Substitutions in a minibinder against a PEGA domain-containing protein

The target is a PEGA domain-containing protein, or one domain of it: MRKTLLLGTLMIFAGAAQAEDLPLFNVSCPGNLAVSSDQGGPVYINGEAVASSAVDDRHFQVKTAQINLFISLEDDDSVTVQYSDQHGASGVCEAIDD

The starting minibinder is: SYMLEQMTEDLIREFEAEPDPYKYFEYTINWVNEVKDRYSAKDLLEAAKRVLEALKALGAPEAVMDFIQDFLESVIAARAAAENQ

This is the structural model for those sequences.
């Protein structure tokens, strides 16, 4: 076949896309998934940065092969993270805080 | 079945009564939890089509529609897999 140099070239753009208005949050989703974001992102799942996108200034989403997240900055500035996975599970991730 | 049709119409009425479309996913989760183990993948697919048609008619934001569609597809796929096992 030919050289695999194309794989190396694609790595130049492997930085996670992120929304500037992403809120600070730290949650635990079922399946031992620690999900967090610094202010302005990126979003991390178990320490790995993942791409996110803004729906608007208070709603954001993350789509991955294993889990989808819908992130809402509520009117009281609390953050709600909803999830679904490819096995039909869904719910609200639990805040990890102190 | 008649019960699934009624439960699906109830969900659609919840959407119609809700002024914040970002709450539609929460209502859809509740509906799925009531129906996913009681009905076949085929019946759930037909009900899901009606749910998605209703959301489109209400003008739900595209991101909400996409999230709900992906969720419903995963539920139906899981139900179909369980039927084959």
């Amino acid at each position: 076949m030919r050289k695999t140099l194309l794989l190396g070239t694609l790595m130049i753009f492997a930085g996670a896309a992120q929304a500037e208005d992403l809120p600070l949050f730290n949650v635990s989703c079922p399946g031992n998934l620690a999900v967090s974001s610094d202010q302005g992102g990126p979003v991390y799942i178990n320490g790995e940065a993942v791409a996110s996108s803004a729906v608007d200034d208070r709603h954001f989403q993350v789509k991955t092969a294993q889990i989808n997240l819908f992130i809402s900055l509520e009117d009281d500035d609390s953050v709600t993270v909803q999830y679904s996975d490819q096995h039909g599970a869904s719910g609200v991730c639990e805040a990890i805080d102190d | 079945s008649y019960m699934l049709e009624q439960m699906t119409e109830d969900l659609i009425r919840e959407f119609e009564a809700e002024p914040d479309p970002y709450k539609y996913f929460e209502y859809t989760i509740n509906w799925v939890n009531e129906v996913k183990d009681r009905y076949s993948a085929k019946d759930l697919l037909e009900a899901a089509k009606r749910v998605l048609e209703a959301l489109k008619a209400l003008g739900a934001p595209e991101a909400v529609m996409d999230f709900i569609q992906d969720f419903l597809e995963s539920v139906i796929a899981a139900r179909a897999a369980a039927e084959n096992q």

All structures and outcomes here come from computer prediction, and none was measured in an experiment.

What happens with A63D, which puts an aspartate on the binder's helix 4 where alanine rests against target V55?

Result: The substitution is predicted to be deleterious, and the starting design remains the running best. The mutant cannot be placed on the target with confidence, but a larger, charged side chain probably fits poorly against the nonpolar valine.

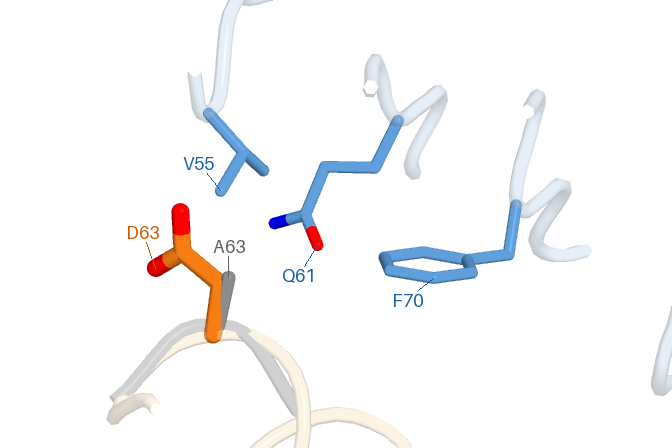
Binder A63D near target V55, Q61 and F70, with the old side chain gray, the new one orange and target residues blue. Here and below, any dashes link polar atoms that lie close in one sampled model; the text goes by what most predictions agree on, which may be fewer bonds.

Binder E26, on helix 2, only grazes target Q82. What does reversing its charge with E26R do?

Result: The change is predicted to be neutral and is not kept. The arginine forms a salt bridge with target E74, whose benefit may be offset by the cost of drawing both charges away from water.

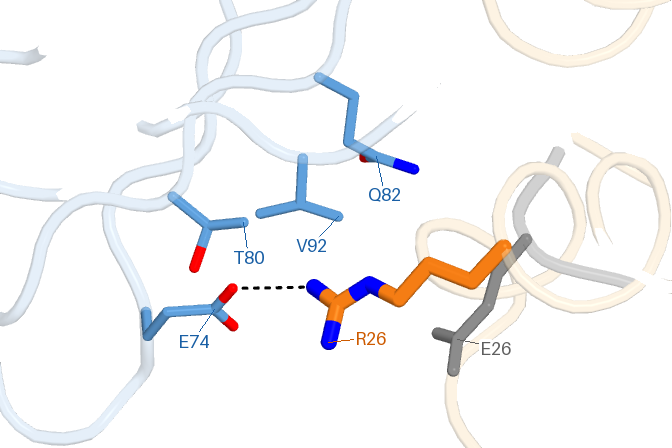
Binder E26R with target E74, T80, Q82 and V92.

Next door, binder F25 lies against target Q82. How does F25I, which trades the aromatic ring for a branched aliphatic side chain, fare?

Result: It scores above the starting design and becomes the running best. Isoleucine touches target F70 as well as Q82. Elsewhere, binder F67 gains contact with target S84, while binder Y22 loses a hydrogen bond to target D56. A less bulky side chain may let the binder settle more comfortably onto the target's strands.

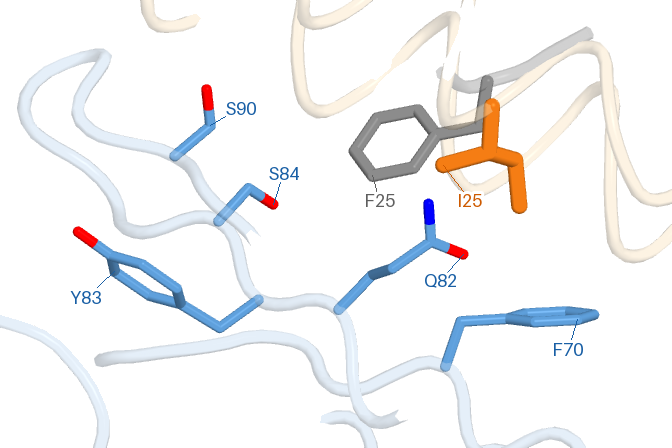
Binder F25I with target F70, Q82, Y83, S84 and S90.

On helix 4, binder D70 makes a salt bridge with target K63. Does it matter if D70E lengthens the side chain by one carbon?

Result: The mutant scores level with the running best, so D70 stays. Glutamate keeps the salt bridge and adds a hydrogen bond to target N68, but that extra contact brings no evident gain.

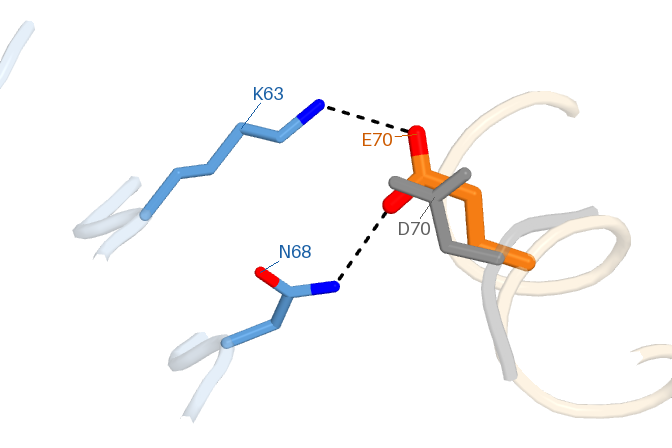
Binder D70E with target K63 and N68.

In the running best, binder S74 on helix 4 leans on Q86 in a target loop. What follows when S74N replaces its hydroxyl with an amide?

Result: The substitution is predicted to be advantageous and is carried forward with F25I. Asparagine stays against target Q86 and hydrogen-bonds to the backbone of target D85. Serine makes such a bond in the starting design but lacks it once F25I is present, so the longer side chain may span the gap more easily.

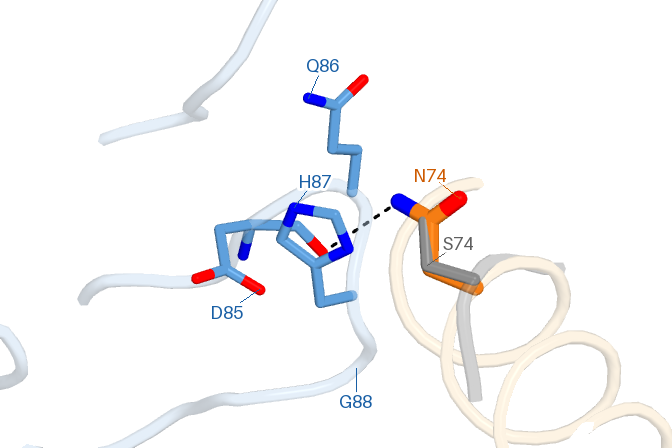
Binder S74N with target D85, Q86, H87 and G88.

Leucine is close to asparagine in shape, but nonpolar. What does N74L do at this contact with target D85 and Q86?

Result: This mutant scores below the running best, and N74 is retained. Leucine still touches target Q86, but its side chain cannot bond to the D85 backbone, and binder F67 loses contact with target S84. The comparison suggests that the polar amide matters here beyond the space it fills.

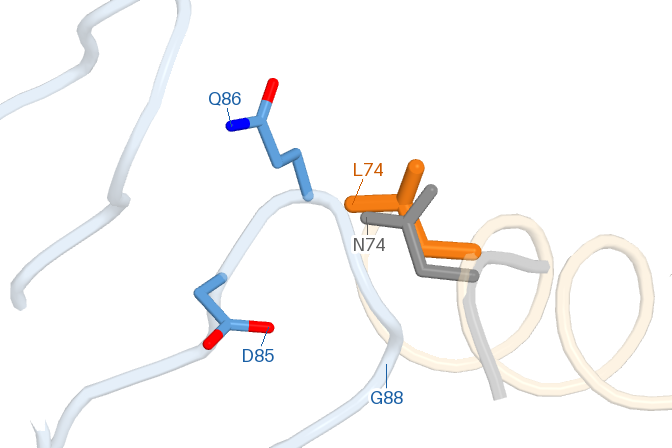
Binder N74L with target D85, Q86 and G88.

Return to binder A63 and its contact with target V55. How does A63Y, with an uncharged aromatic side chain, compare?

Result: It is predicted to be severely damaging, and alanine stays. No reliable arrangement of the complex emerges, so there are no new contacts to read. Since aspartate and tyrosine both lose ground despite their different chemistry, a shortage of room is the likeliest explanation.

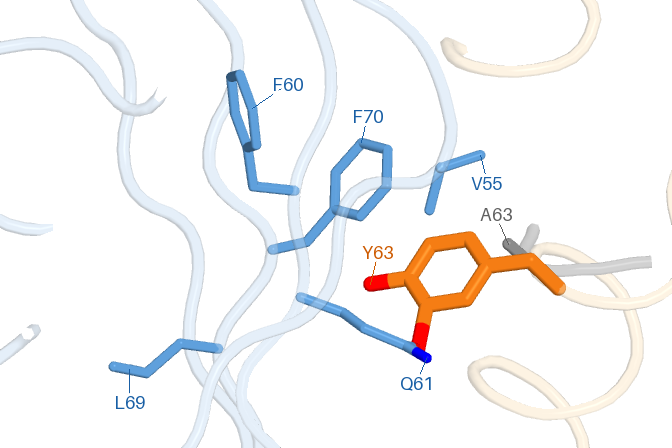
Binder A63Y with target V55, F60, Q61, L69 and F70.

Binder F67, on helix 4, lies across target N68, L69, F70 and S84. What is the effect of F67L, which keeps the position hydrophobic?

Result: The mutant scores far below the running best and is set aside. Leucine reaches only target F70, and binder I25 loses touch with target Q82. The broad, flat ring appears to cover neighboring strands in a way that leucine cannot.

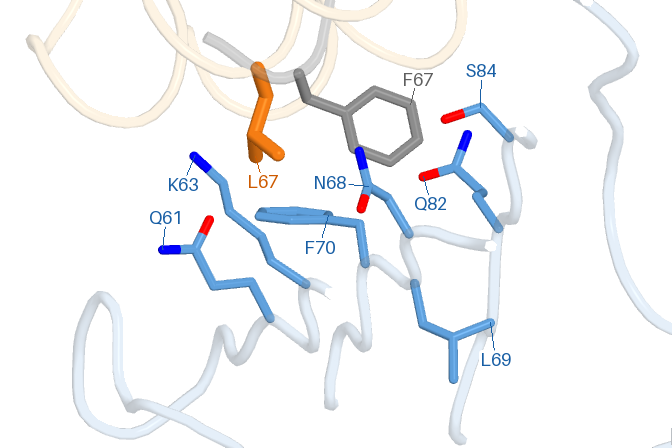
Binder F67L with nearby target residues including N68, L69, F70, Q82 and S84.

What about E34K, a charge reversal on the binder's helix 2 at a residue with no lasting target contact?

Result: It is predicted to be neutral and is not adopted. Lysine finds no regular partner on the target either, which probably explains the indifference.

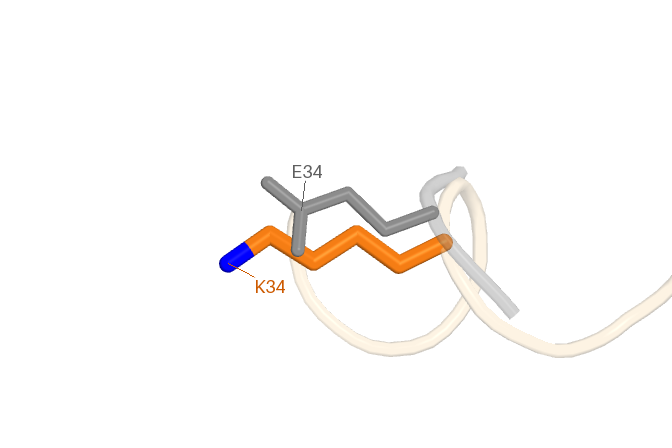
Binder E34K, with no target residue close enough to be drawn.

Binder R79, on helix 4, also lacks a consistent contact with the target. Does R79K, which preserves the positive charge, change anything?

Result: The substitution is predicted to be tolerated, without benefit, and R79 stays. The lysine does not engage the target, so the form of the charged group seems to matter little here.

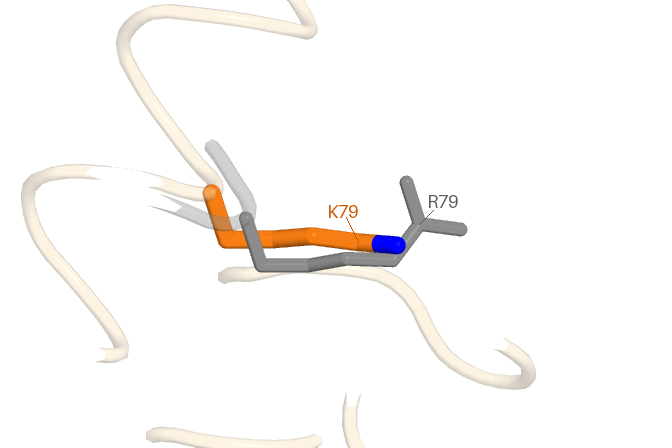
Binder R79K, with no target residue near enough to appear.

Binder F71, on helix 4, sits against target S84 and S90. What happens when F71M exchanges its rigid ring for a flexible, sulfur-containing chain?

Result: The change is predicted to be strongly beneficial and joins F25I and S74N in the running best. Methionine touches the same serines, but contacts shift elsewhere. Binder N33 gains a hydrogen bond to the backbone of target S90 and binder F67 reaches target Y83, while a salt bridge between binder K23 and target E74 is lost. The slimmer side chain plausibly lets both helices seat better on the target.

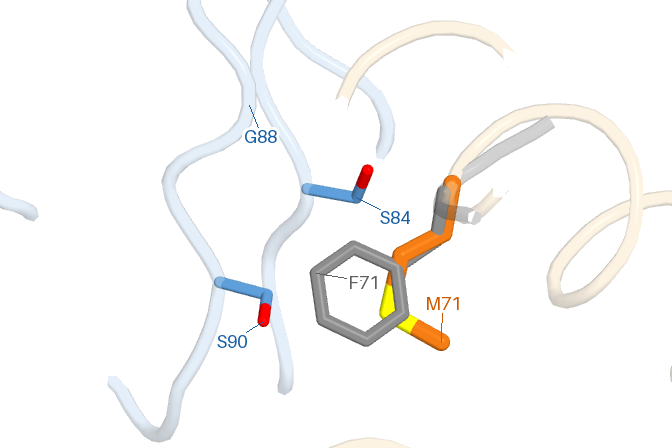
Binder F71M with target S84, G88 and S90.

Binder I25 now nestles against target F70 and Q82. How does a polar ring do there, in I25H?

Result: The mutant scores about even with the running best, which keeps I25. Histidine holds the contact with target F70 and hydrogen-bonds to Q82. Binder K23 regains its salt bridge with target E74, the backbone of binder A63 bonds to target Q61, and binder V64 meets target F70. These additions bring no net gain, perhaps because partly burying a polar ring has its own cost.

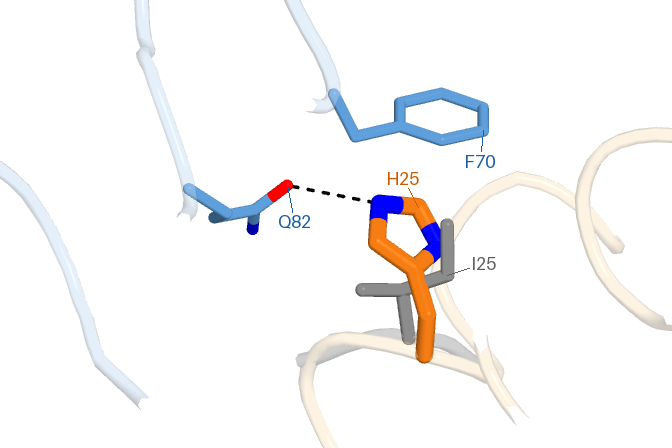
Binder I25H with target F70 and Q82.

In the running best, binder K23 on helix 2 just brushes target E74. What comes of removing its charge with K23L?

Result: The effect is predicted to be neutral, and the substitution is not kept. Leucine makes no persistent target contact, which suggests that the lysine contributes little.

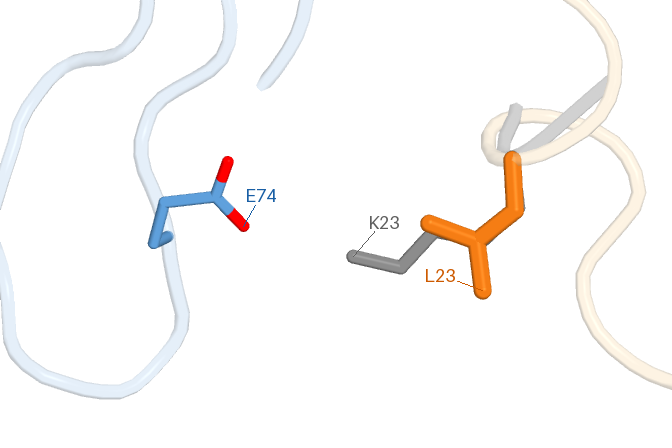
Binder K23L with target E74.

Binder D70 is by now only in marginal contact with target K63 and N68. What if D70Q turns the acid into a longer, uncharged amide?

Result: It scores on a par with the running best, and D70 again stays. Glutamine skims target N68, while binder K23 pairs with target E74. A negative charge at binder position 70 appears to be dispensable.

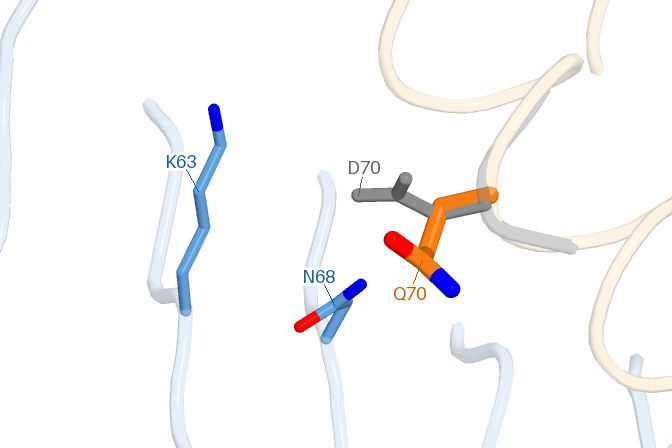
Binder D70Q with target K63 and N68.

Threonine is branched like isoleucine, but smaller and polar. How does I25T fare where binder I25 meets target F70 and Q82?

Result: It is predicted to be tolerated, though it does not displace the running best. Threonine gives up target F70 and hydrogen-bonds to Q82. The backbone of binder A63 bonds to target Q61, binder D66 forms a salt bridge with target K63, and binder F67 reaches target Q82. These contacts may make up for the lost packing.

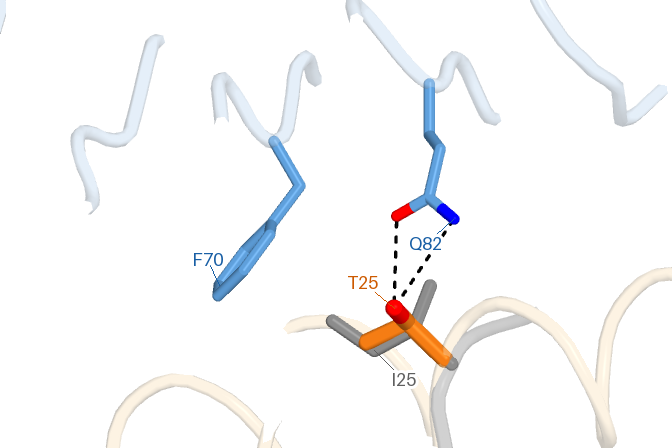
Binder I25T with target F70 and Q82.

Binder Y22, on helix 2, rests on target V55, H59 and F70. What does removing its hydroxyl with Y22F do?

Result: The substitution is predicted to be neutral, and Y22 remains. Phenylalanine touches the same residues, so the ring probably does the work.

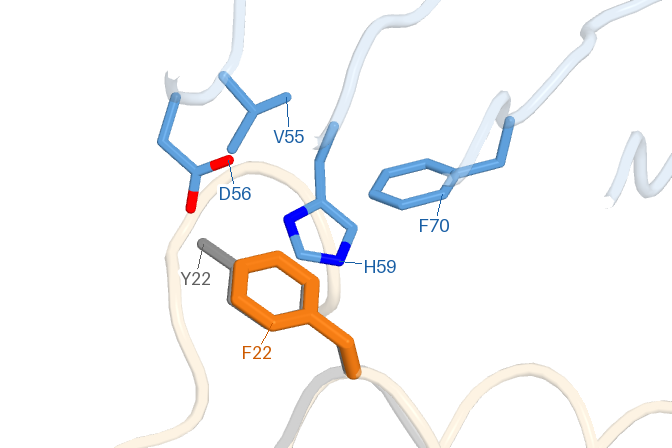
Binder Y22F with target V55, D56, H59 and F70.

The best design overall carries F25I/F71M/S74N, scores far above the start and has a confidently predicted interface. Its sequence is: SYMLEQMTEDLIREFEAEPDPYKYIEYTINWVNEVKDRYSAKDLLEAAKRVLEALKALGAPEAVMDFIQDMLENVIAARAAAENQ

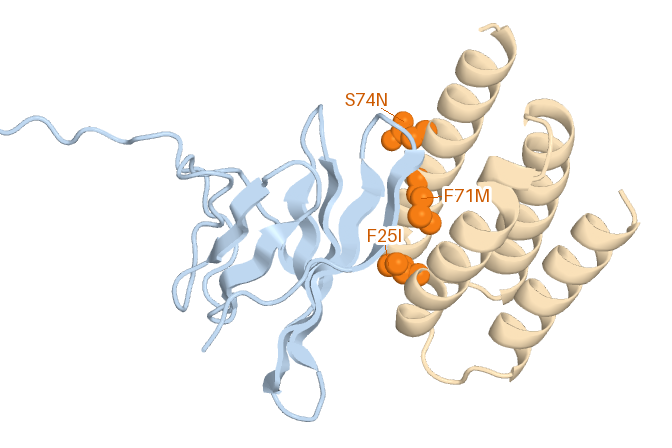
The whole final complex, with the target pale blue, the binder pale orange and the side chains that differ from the start as orange spheres.

What, then, does this target want from a binder? The predictions favor helices 2 and 4 lying across its strands and the adjoining loop. On helix 4, they favor a small alanine at 63 against target V55, an aromatic ring at 67 spanning the strands, a flexible methionine at 71 over target S84 and S90, and an asparagine at 74 that bonds to the backbone of target D85. On helix 2, either tyrosine or phenylalanine serves at 22. Isoleucine is preferred to phenylalanine at 25, and histidine or threonine does about as well once M71 is present. Binder I29, N33 and V75 also touch the target, but no substitution tests them.

The predictions argue against aspartate or leucine at binder positions 63 and 74, respectively, and most strongly against a bulky ring at 63 or leucine at 67. They show no reward for changing the charge at binder positions 23, 26, 34 or 70, and so favor attention to side-chain fit and backbone hydrogen bonds over added salt bridges.